# Designing a minibinder against LpdD

A phenylalanine on a helix, with alanines and charged side chains nearby, marks this binding site on LpdD from Lactiplantibacillus plantarum. All structures and binding outcomes here are computed predictions, not laboratory measurements.

Target sequence: MATFTTEQAGYQMQAILQVIGYDLLIVVTGGTNPHIGDVTTLTASTVPETVKFPSHDGRFHKDNFISERMAKRIQRYLAGSCTITAGIHVNQITKAQIAAAAPMTDDLSRQIISWLQAHPVQAEKPEYYGQDEQPR

Starting binder, 92 residues: GVNYSALEMNVDGPTSPRDTMLDLIVIVVALLELVEEELSDIPEARRLAAELDKIFDILYYGDPTEEELYRIRRTVRRSKRILVRRARERNQ

Predicted complex (target, then binder):
């Protein structure tokens, strides 16, 4: 499990990365009331798909902009499936804070990509190998 | 201050509508900042800023159609060209 942070325009976003075999679970939160507003799923070869959850307090949440943007940027580095949740809430959010979400997402994506490259899972699953078998 | 790196962004960026809307939001906010900080005394710049503020609401709070997004891109591109040029002329 790894944790990444970014801060701009007076608020922080955090991404928690859990590796499960070849698959990734990524949880993005930010601001004062972190939550789970949506789920985006993908693999290296599929079009990302998103399910959005209703807001609990009637406030507008475009969390899918974050998870979908991250999905697009990390997609070519995926060895298996990837699930990304996003839940960012900033009280009385300003236009500048809304605009900062894009570069903040890109920063988290760069940190995740760098981490994946430093901790490679196999880019290609061995066709013939089990965990206890040796190659010829 | 003004986010000058955002003013270098491509208005016609990635093909994903949702990724495109977020990039457009960044550009629109940077243009609004440019007018407020450097061009607030120019009537044309104030008119463009009012239009960009409405575009921001559509991009962030609305759900624009592909046709609306196309028209928004054109307006943002034109506004960027005008405002950046005016700012450069003022700073010479």
């Amino acid at each position: 499990m790894a944790t990444f942070t970014t801060e701009q325009a007076g608020y922080q976003m955090q991404a928690i990365l859990q590796v499960i075999g070849y698959d990734l679970l990524i949880v993005v939160t930010g601001g004062t009331n972190p939550h789970i507003g949506d789920v985006t799923t993908l693999t290296a070869s599929t079009v990302p798909e998103t399910v959005k959850f209703p807001s609990h307090d009637g406030r507008f949440h475009k969390d899918n902009f974050i998870s979908e943007r991250m999905a697009k940027r990390i997609q070519r580095y995926l060895a298996g499936s990837c699930t990304i949740t996003a839940g960012i809430h900033v009280n009385q959010i300003t236009k500048a804070q809304i605009a900062a979400a894009a570069p903040m997402t890109d920063d988290l994506s760069r940190q995740i990509i760098s981490w994946l490259q430093a901790h490679p899972v196999q880019a290609e699953k061995p066709e013939y190998y089990g965990q206890d078998e040796q190659p010829r | 201050g003004v986010n000058y790196s955002a003013l270098e962004m491509n208005v016609d960026g990635p093909t994903s509508p949702r990724d495109t809307m977020l990039d457009l939001i960044v550009i629109v906010v940077a243009l609004l900042e440019l007018v407020e900080e450097e061009l607030s005394d120019i009537p044309e710049a104030r008119r463009l800023a009012a239009e960009l503020d409405k575009i921001f609401d559509i991009l962030y709070y609305g759900d624009p159609t592909e046709e609306e997004l196309y028209r928004i891109r054109r307006t943002v591109r034109r506004s960027k060209r005008i405002l950046v040029r005016r700012a450069r002329e003022r700073n010479q």

The binder's second helix lies against target Phe65, Ala99 and Ala102, and its third reaches target Lys62, Lys95 and Ile98. Each mutant is made from and compared with the reference, the best design so far.

1. Problem: Would you expect glutamine in place of binder Arg46, with glutamate in place of Arg81, to help engage the target? Solution: No, predicted engagement is about the same. These positions, on the third and fourth helices, make no lasting target contact before or after, which may explain why the change in charge matters little. The starting design remains the reference.

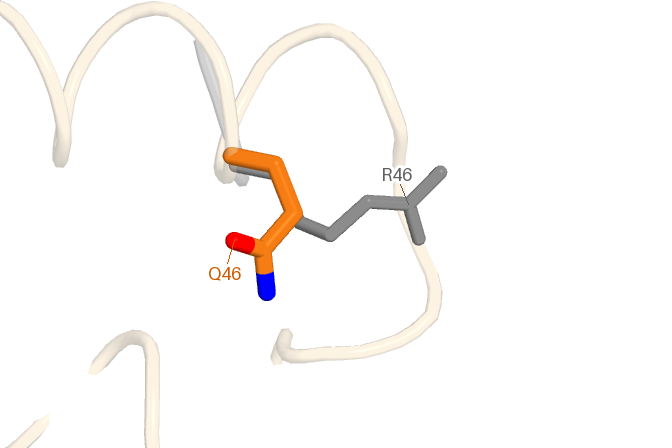
Glutamine (orange) in place of binder Arg46 (gray), with no target residue (blue in the close-ups) near enough to be drawn. The close-ups each come from a single predicted structure, whose polar contacts are dashed; the text goes by what most predictions agree on, which may be fewer bonds.

2. Problem: If the binder carried glutamine in place of Asp23 and methionine in place of Tyr61, would binding get stronger? Solution: No, it is predicted to weaken. On the second helix, Gln23 loses the aspartate's salt bridge to target Arg69. On the third, Met61 rests against target His61, whereas the tyrosine meets target Phe60. Binder Asp19 also trades target Arg73 for Lys72 and approaches the like-charged Glu68. Poorer charge pairing is a plausible cause, but neither substitution is tested alone. Both are dropped.

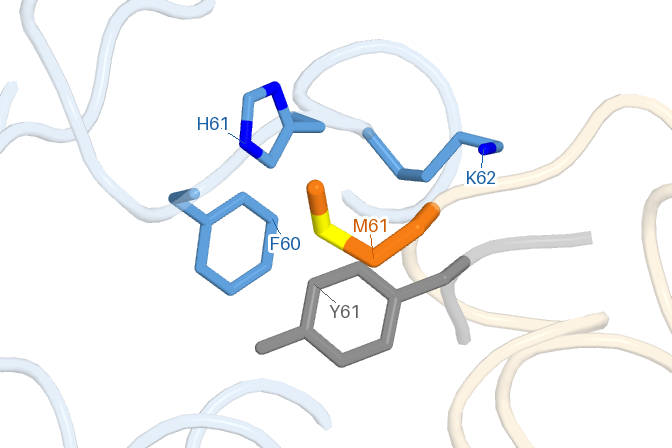
Methionine in place of binder Tyr61, beside target Phe60, His61 and Lys62.

3. Problem: Is a binder with glutamine in place of Phe56 better than the reference, worse, or the same? Solution: Far worse, by prediction. From the third helix, the phenylalanine ring lies against target Lys95 and Ile98. The mutant cannot be placed reliably on the target, so its contacts are unknown, but a polar amide is probably a poor replacement for that hydrophobic surface. Phe56 stays.

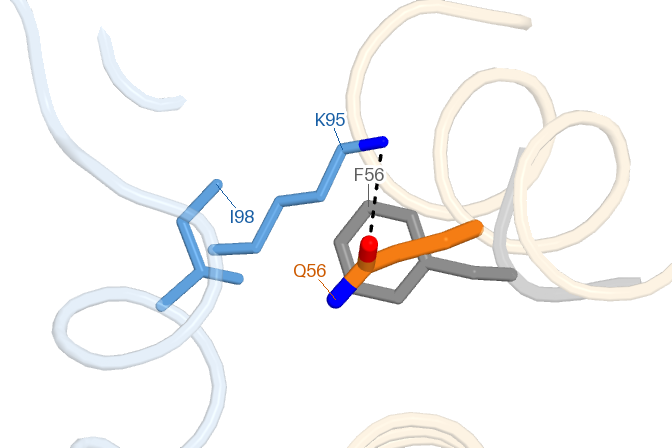
Glutamine in place of binder Phe56, with target Lys95 and Ile98.

4. Problem: What happens to binding with methionine in place of binder Leu22 and asparagine in place of Asp53? Solution: Predicted binding increases. On the second helix, Met22 keeps the leucine's contacts with target Phe65 and Ala102 and also reaches Arg69 and Ala101. On the third, Asn53 only grazes target Lys95, giving up a salt bridge. Binder Asp19 gains a bridge to target Lys72, while binder Arg18 leaves target Phe65 and Glu68. The gain cannot be assigned to either substitution, and both enter the reference.

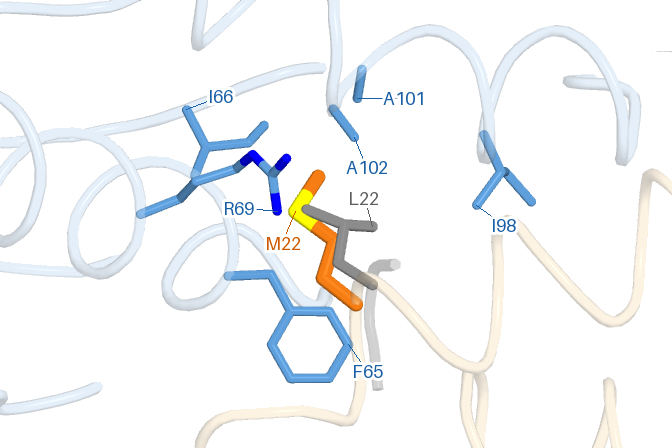
Methionine in place of binder Leu22, among target Phe65, Arg69, Ala101 and Ala102.

5. Problem: Would you expect serine in place of binder Arg18, with phenylalanine in place of Tyr60, to help? Solution: Yes, it is predicted to help. Where Arg18 has no stable partner, Ser18 on the second helix touches target Phe65 and hydrogen-bonds to Glu68. On the third helix, the new phenylalanine keeps the tyrosine's contacts with target Lys62 and Ile98 and adds the target's own Phe60. Binder Asp19 gains salt bridges to target Arg69 and Arg73, and binder Ile25 meets target Ala99. Both substitutions are carried forward, their separate contributions unknown.

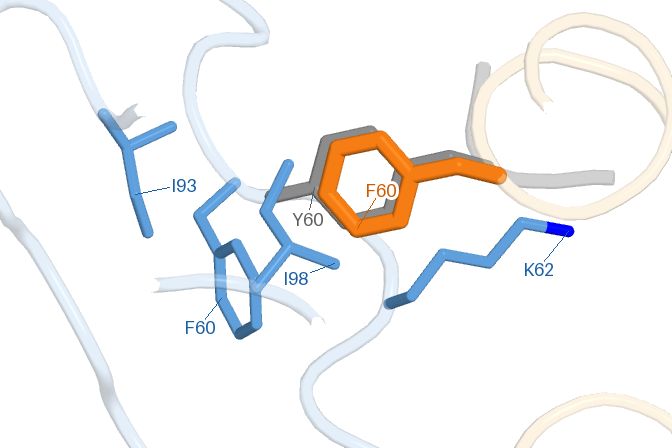
Phenylalanine in place of binder Tyr60, near target Phe60, Lys62, Ile93 and Ile98.

6. Problem: If the binder carried glutamine in place of Met21 and glutamate in place of Ile58, would it bind more strongly? Solution: No, modelled binding stays about the same. On the second helix, Gln21 leans on target Phe65 as methionine does, while position 58 on the third has no lasting target contact in either form. Elsewhere, binder Pro14 gains a backbone hydrogen bond to target Lys72, binder Asp63 pairs with target Lys62, and binder Leu32 leaves target Lys95. The reference stands.

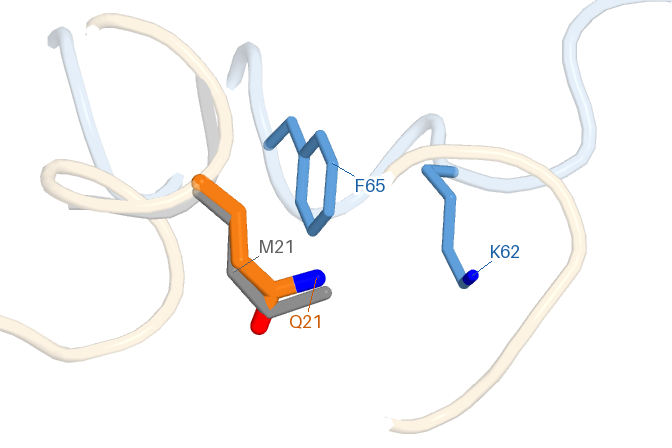
Glutamine in place of binder Met21, beside target Lys62 and Phe65.

7. Problem: Is isoleucine in place of binder Met21 better, worse, or the same for binding? Solution: Slightly better, as computed. Both side chains rest on target Phe65, so the contacts do not explain the difference. A branched, less flexible side chain may give up less freedom on binding. Ile21 joins the reference.

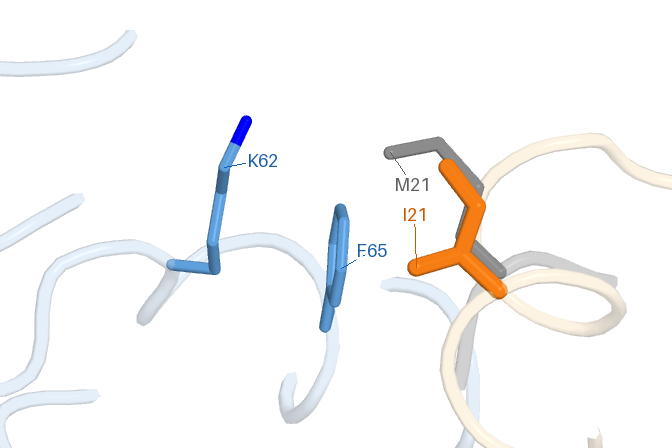
Isoleucine in place of binder Met21, beside target Lys62 and Phe65.

8. Problem: What happens with glutamate in place of binder Leu32 and asparagine in place of Gly62? Solution: Predicted binding hardly moves. On the second helix, Glu32 exchanges packing against target Lys95 for a salt bridge to it. In the loop, Asn62 loses the glycine's backbone hydrogen bond to target Lys62. Meanwhile binder Asp63 pairs with that lysine, and binder Asn53 hydrogen-bonds to target Lys95. Gains and losses may cancel, and neither substitution is kept.

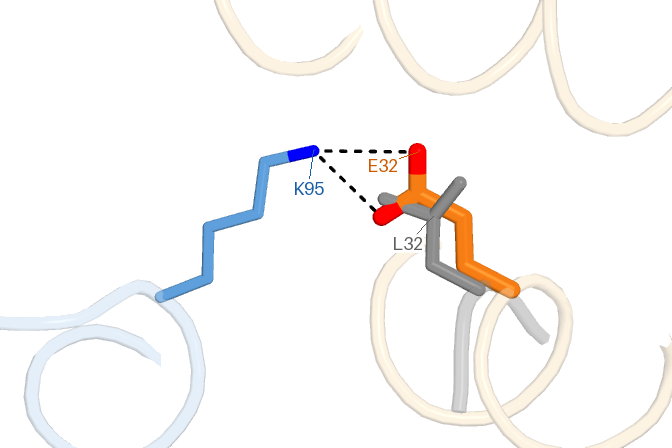
Glutamate in place of binder Leu32, next to target Lys95.

9. Problem: Would you expect tyrosine in place of binder Phe56 to help engage the target? Solution: No, it is predicted to hinder engagement. Tyrosine keeps the contact with target Lys95 but loses Ile98, and binder Leu32 also parts from that lysine. The added hydroxyl may shift the ring away from its hydrophobic partner. Together with the glutamine result, this suggests that the position suits a wholly nonpolar side chain. The reference keeps Phe56.

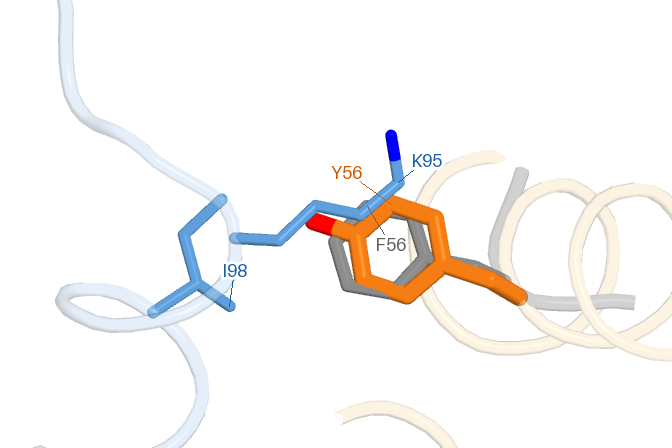
Tyrosine in place of binder Phe56, with target Lys95 and Ile98.

10. Problem: If the binder carried glutamine in place of Glu8 and leucine in place of Met22, would binding get stronger? Solution: No, it is expected to stay about the same. Position 8, on the first helix, has no stable target partner either way. Leu22 holds target Phe65 and Ala102 but gives up Arg69 and Ala101. Methionine's extra reach therefore seems dispensable here, a reason not to credit it alone for mutant 4. The reference is unchanged.

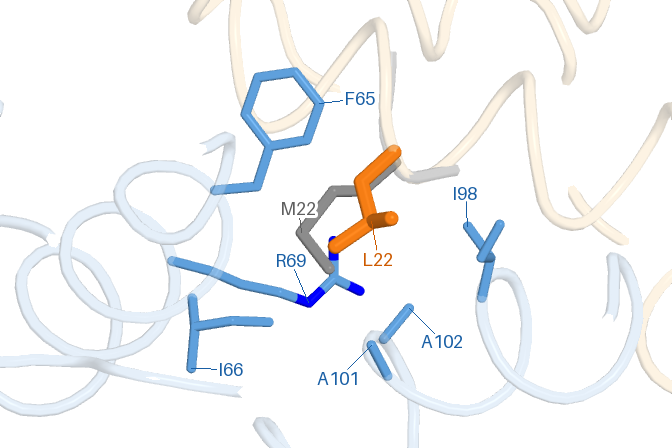
Leucine in place of binder Met22, among target Phe65, Arg69, Ala101 and Ala102.

11. Problem: Is a binder with tyrosine in place of Asn53 better than the reference, worse, or the same? Solution: About the same in predicted binding. The ring lies against target Lys95, which asparagine only brushes, but binder Leu32 loses its contact there. Binder Pro14 gains a backbone hydrogen bond to target Lys72. One contact with Lys95 may simply replace another, and Asn53 stays.

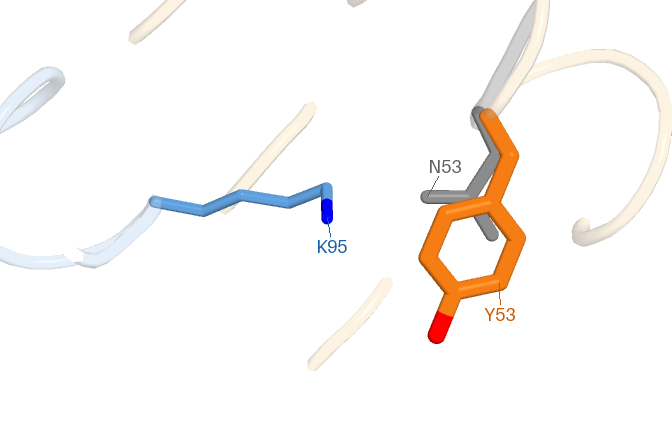
Tyrosine in place of binder Asn53, next to target Lys95.

12. Problem: What happens with leucine in place of binder Ser18? Solution: Predicted binding decreases slightly. Leucine touches target Phe65 and Glu68, but its side chain cannot make serine's hydrogen bond to the glutamate. A hydroxyl probably suits this charged neighbour better than a hydrocarbon does, even though the mutant gains a hydrogen bond between binder Thr15 and target Lys72. Ser18 is retained.

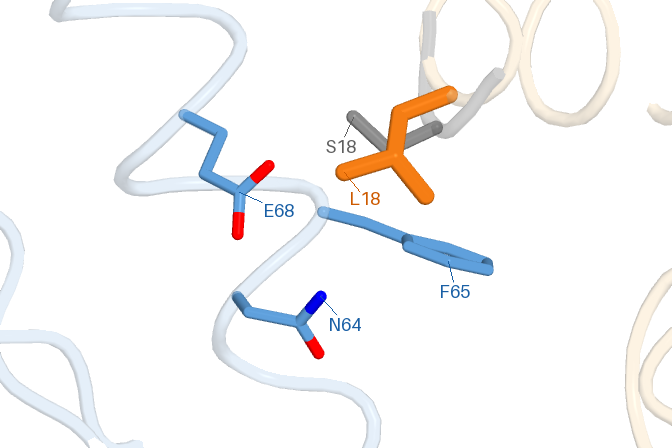
Leucine in place of binder Ser18, near target Asn64, Phe65 and Glu68.

13. Problem: Would you expect aspartate in place of binder Asn53, with lysine in place of Tyr70, to help? Solution: No, modelled engagement seems unaffected. Asp53 restores the salt bridge to target Lys95, while binder Leu32 loses touch with that lysine. Position 70, on the fourth helix, has no lasting target contact before or after. Surface salt bridges compete with water, which may be why this one brings no clear benefit. Neither substitution is adopted.

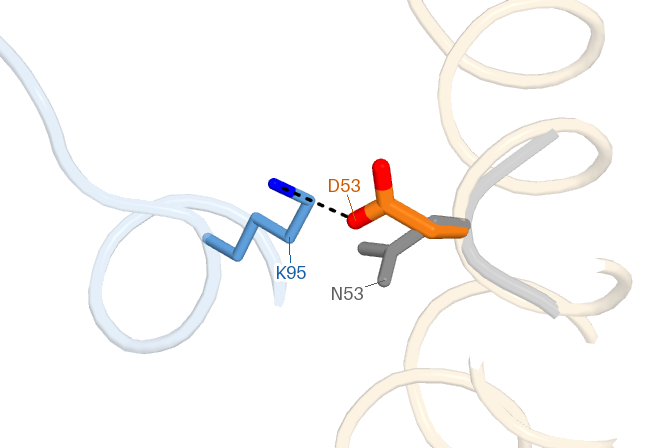
Aspartate in place of binder Asn53, next to target Lys95.

14. Problem: If the binder carried glutamine in place of its Phe60, would binding get stronger? Solution: No, predicted binding stays about the same. Glutamine keeps the contact with target Ile98. Packing against target Lys62 gives way to a backbone hydrogen bond, and binder Leu59 adds another to that lysine. These bonds may offset the loss of the ring. The reference keeps its phenylalanine.

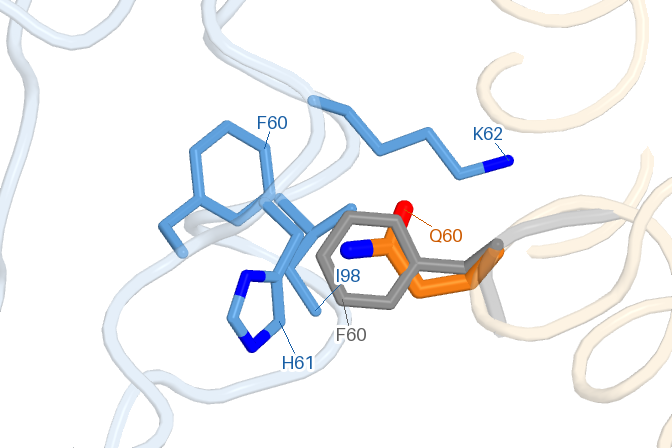
Glutamine in place of binder Phe60, near target Phe60, His61, Lys62 and Ile98.

The best design overall is mutant 7, predicted to bind far better than the start. It carries serine in place of Arg18, isoleucine in place of Met21, methionine in place of Leu22, asparagine in place of Asp53 and phenylalanine in place of Tyr60.

Final sequence: GVNYSALEMNVDGPTSPSDTIMDLIVIVVALLELVEEELSDIPEARRLAAELNKIFDILFYGDPTEEELYRIRRTVRRSKRILVRRARERNQ

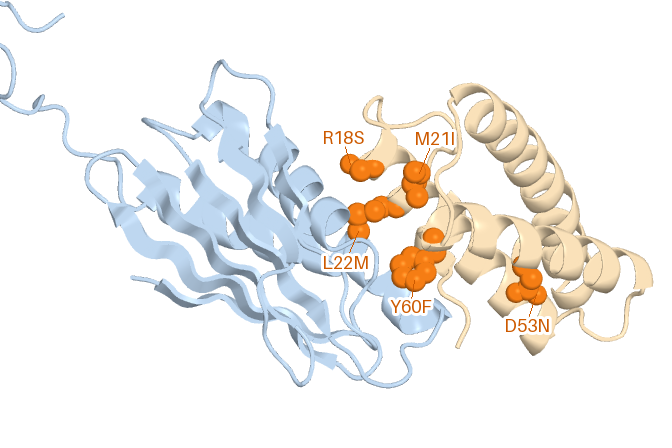
The final complex, with the target pale blue, the binder pale orange and the side chains that differ from the start as orange spheres.

The predictions favor a hydrophobic binder face with polar edges. The clearest requirement is binder Phe56 against target Lys95 and Ile98. Around target Phe65, they slightly favor isoleucine over methionine at binder position 21 and a hydrogen-bonding serine over leucine at 18, while either methionine or leucine serves at 22. Binder Ile25, Val26 and Val29 cover target Ala99, and binder Asp19 pairs with target Arg69, Lys72 and Arg73, though these positions are never varied.

Binder positions 32, 53 and 60 appear to tolerate quite different side chains, and adding salt bridges to target Lys95 brings no evident predicted gain. The changes to avoid are polar groups at binder position 56, even a single hydroxyl, and, less certainly, loss of the Asp23 charge facing target Arg69.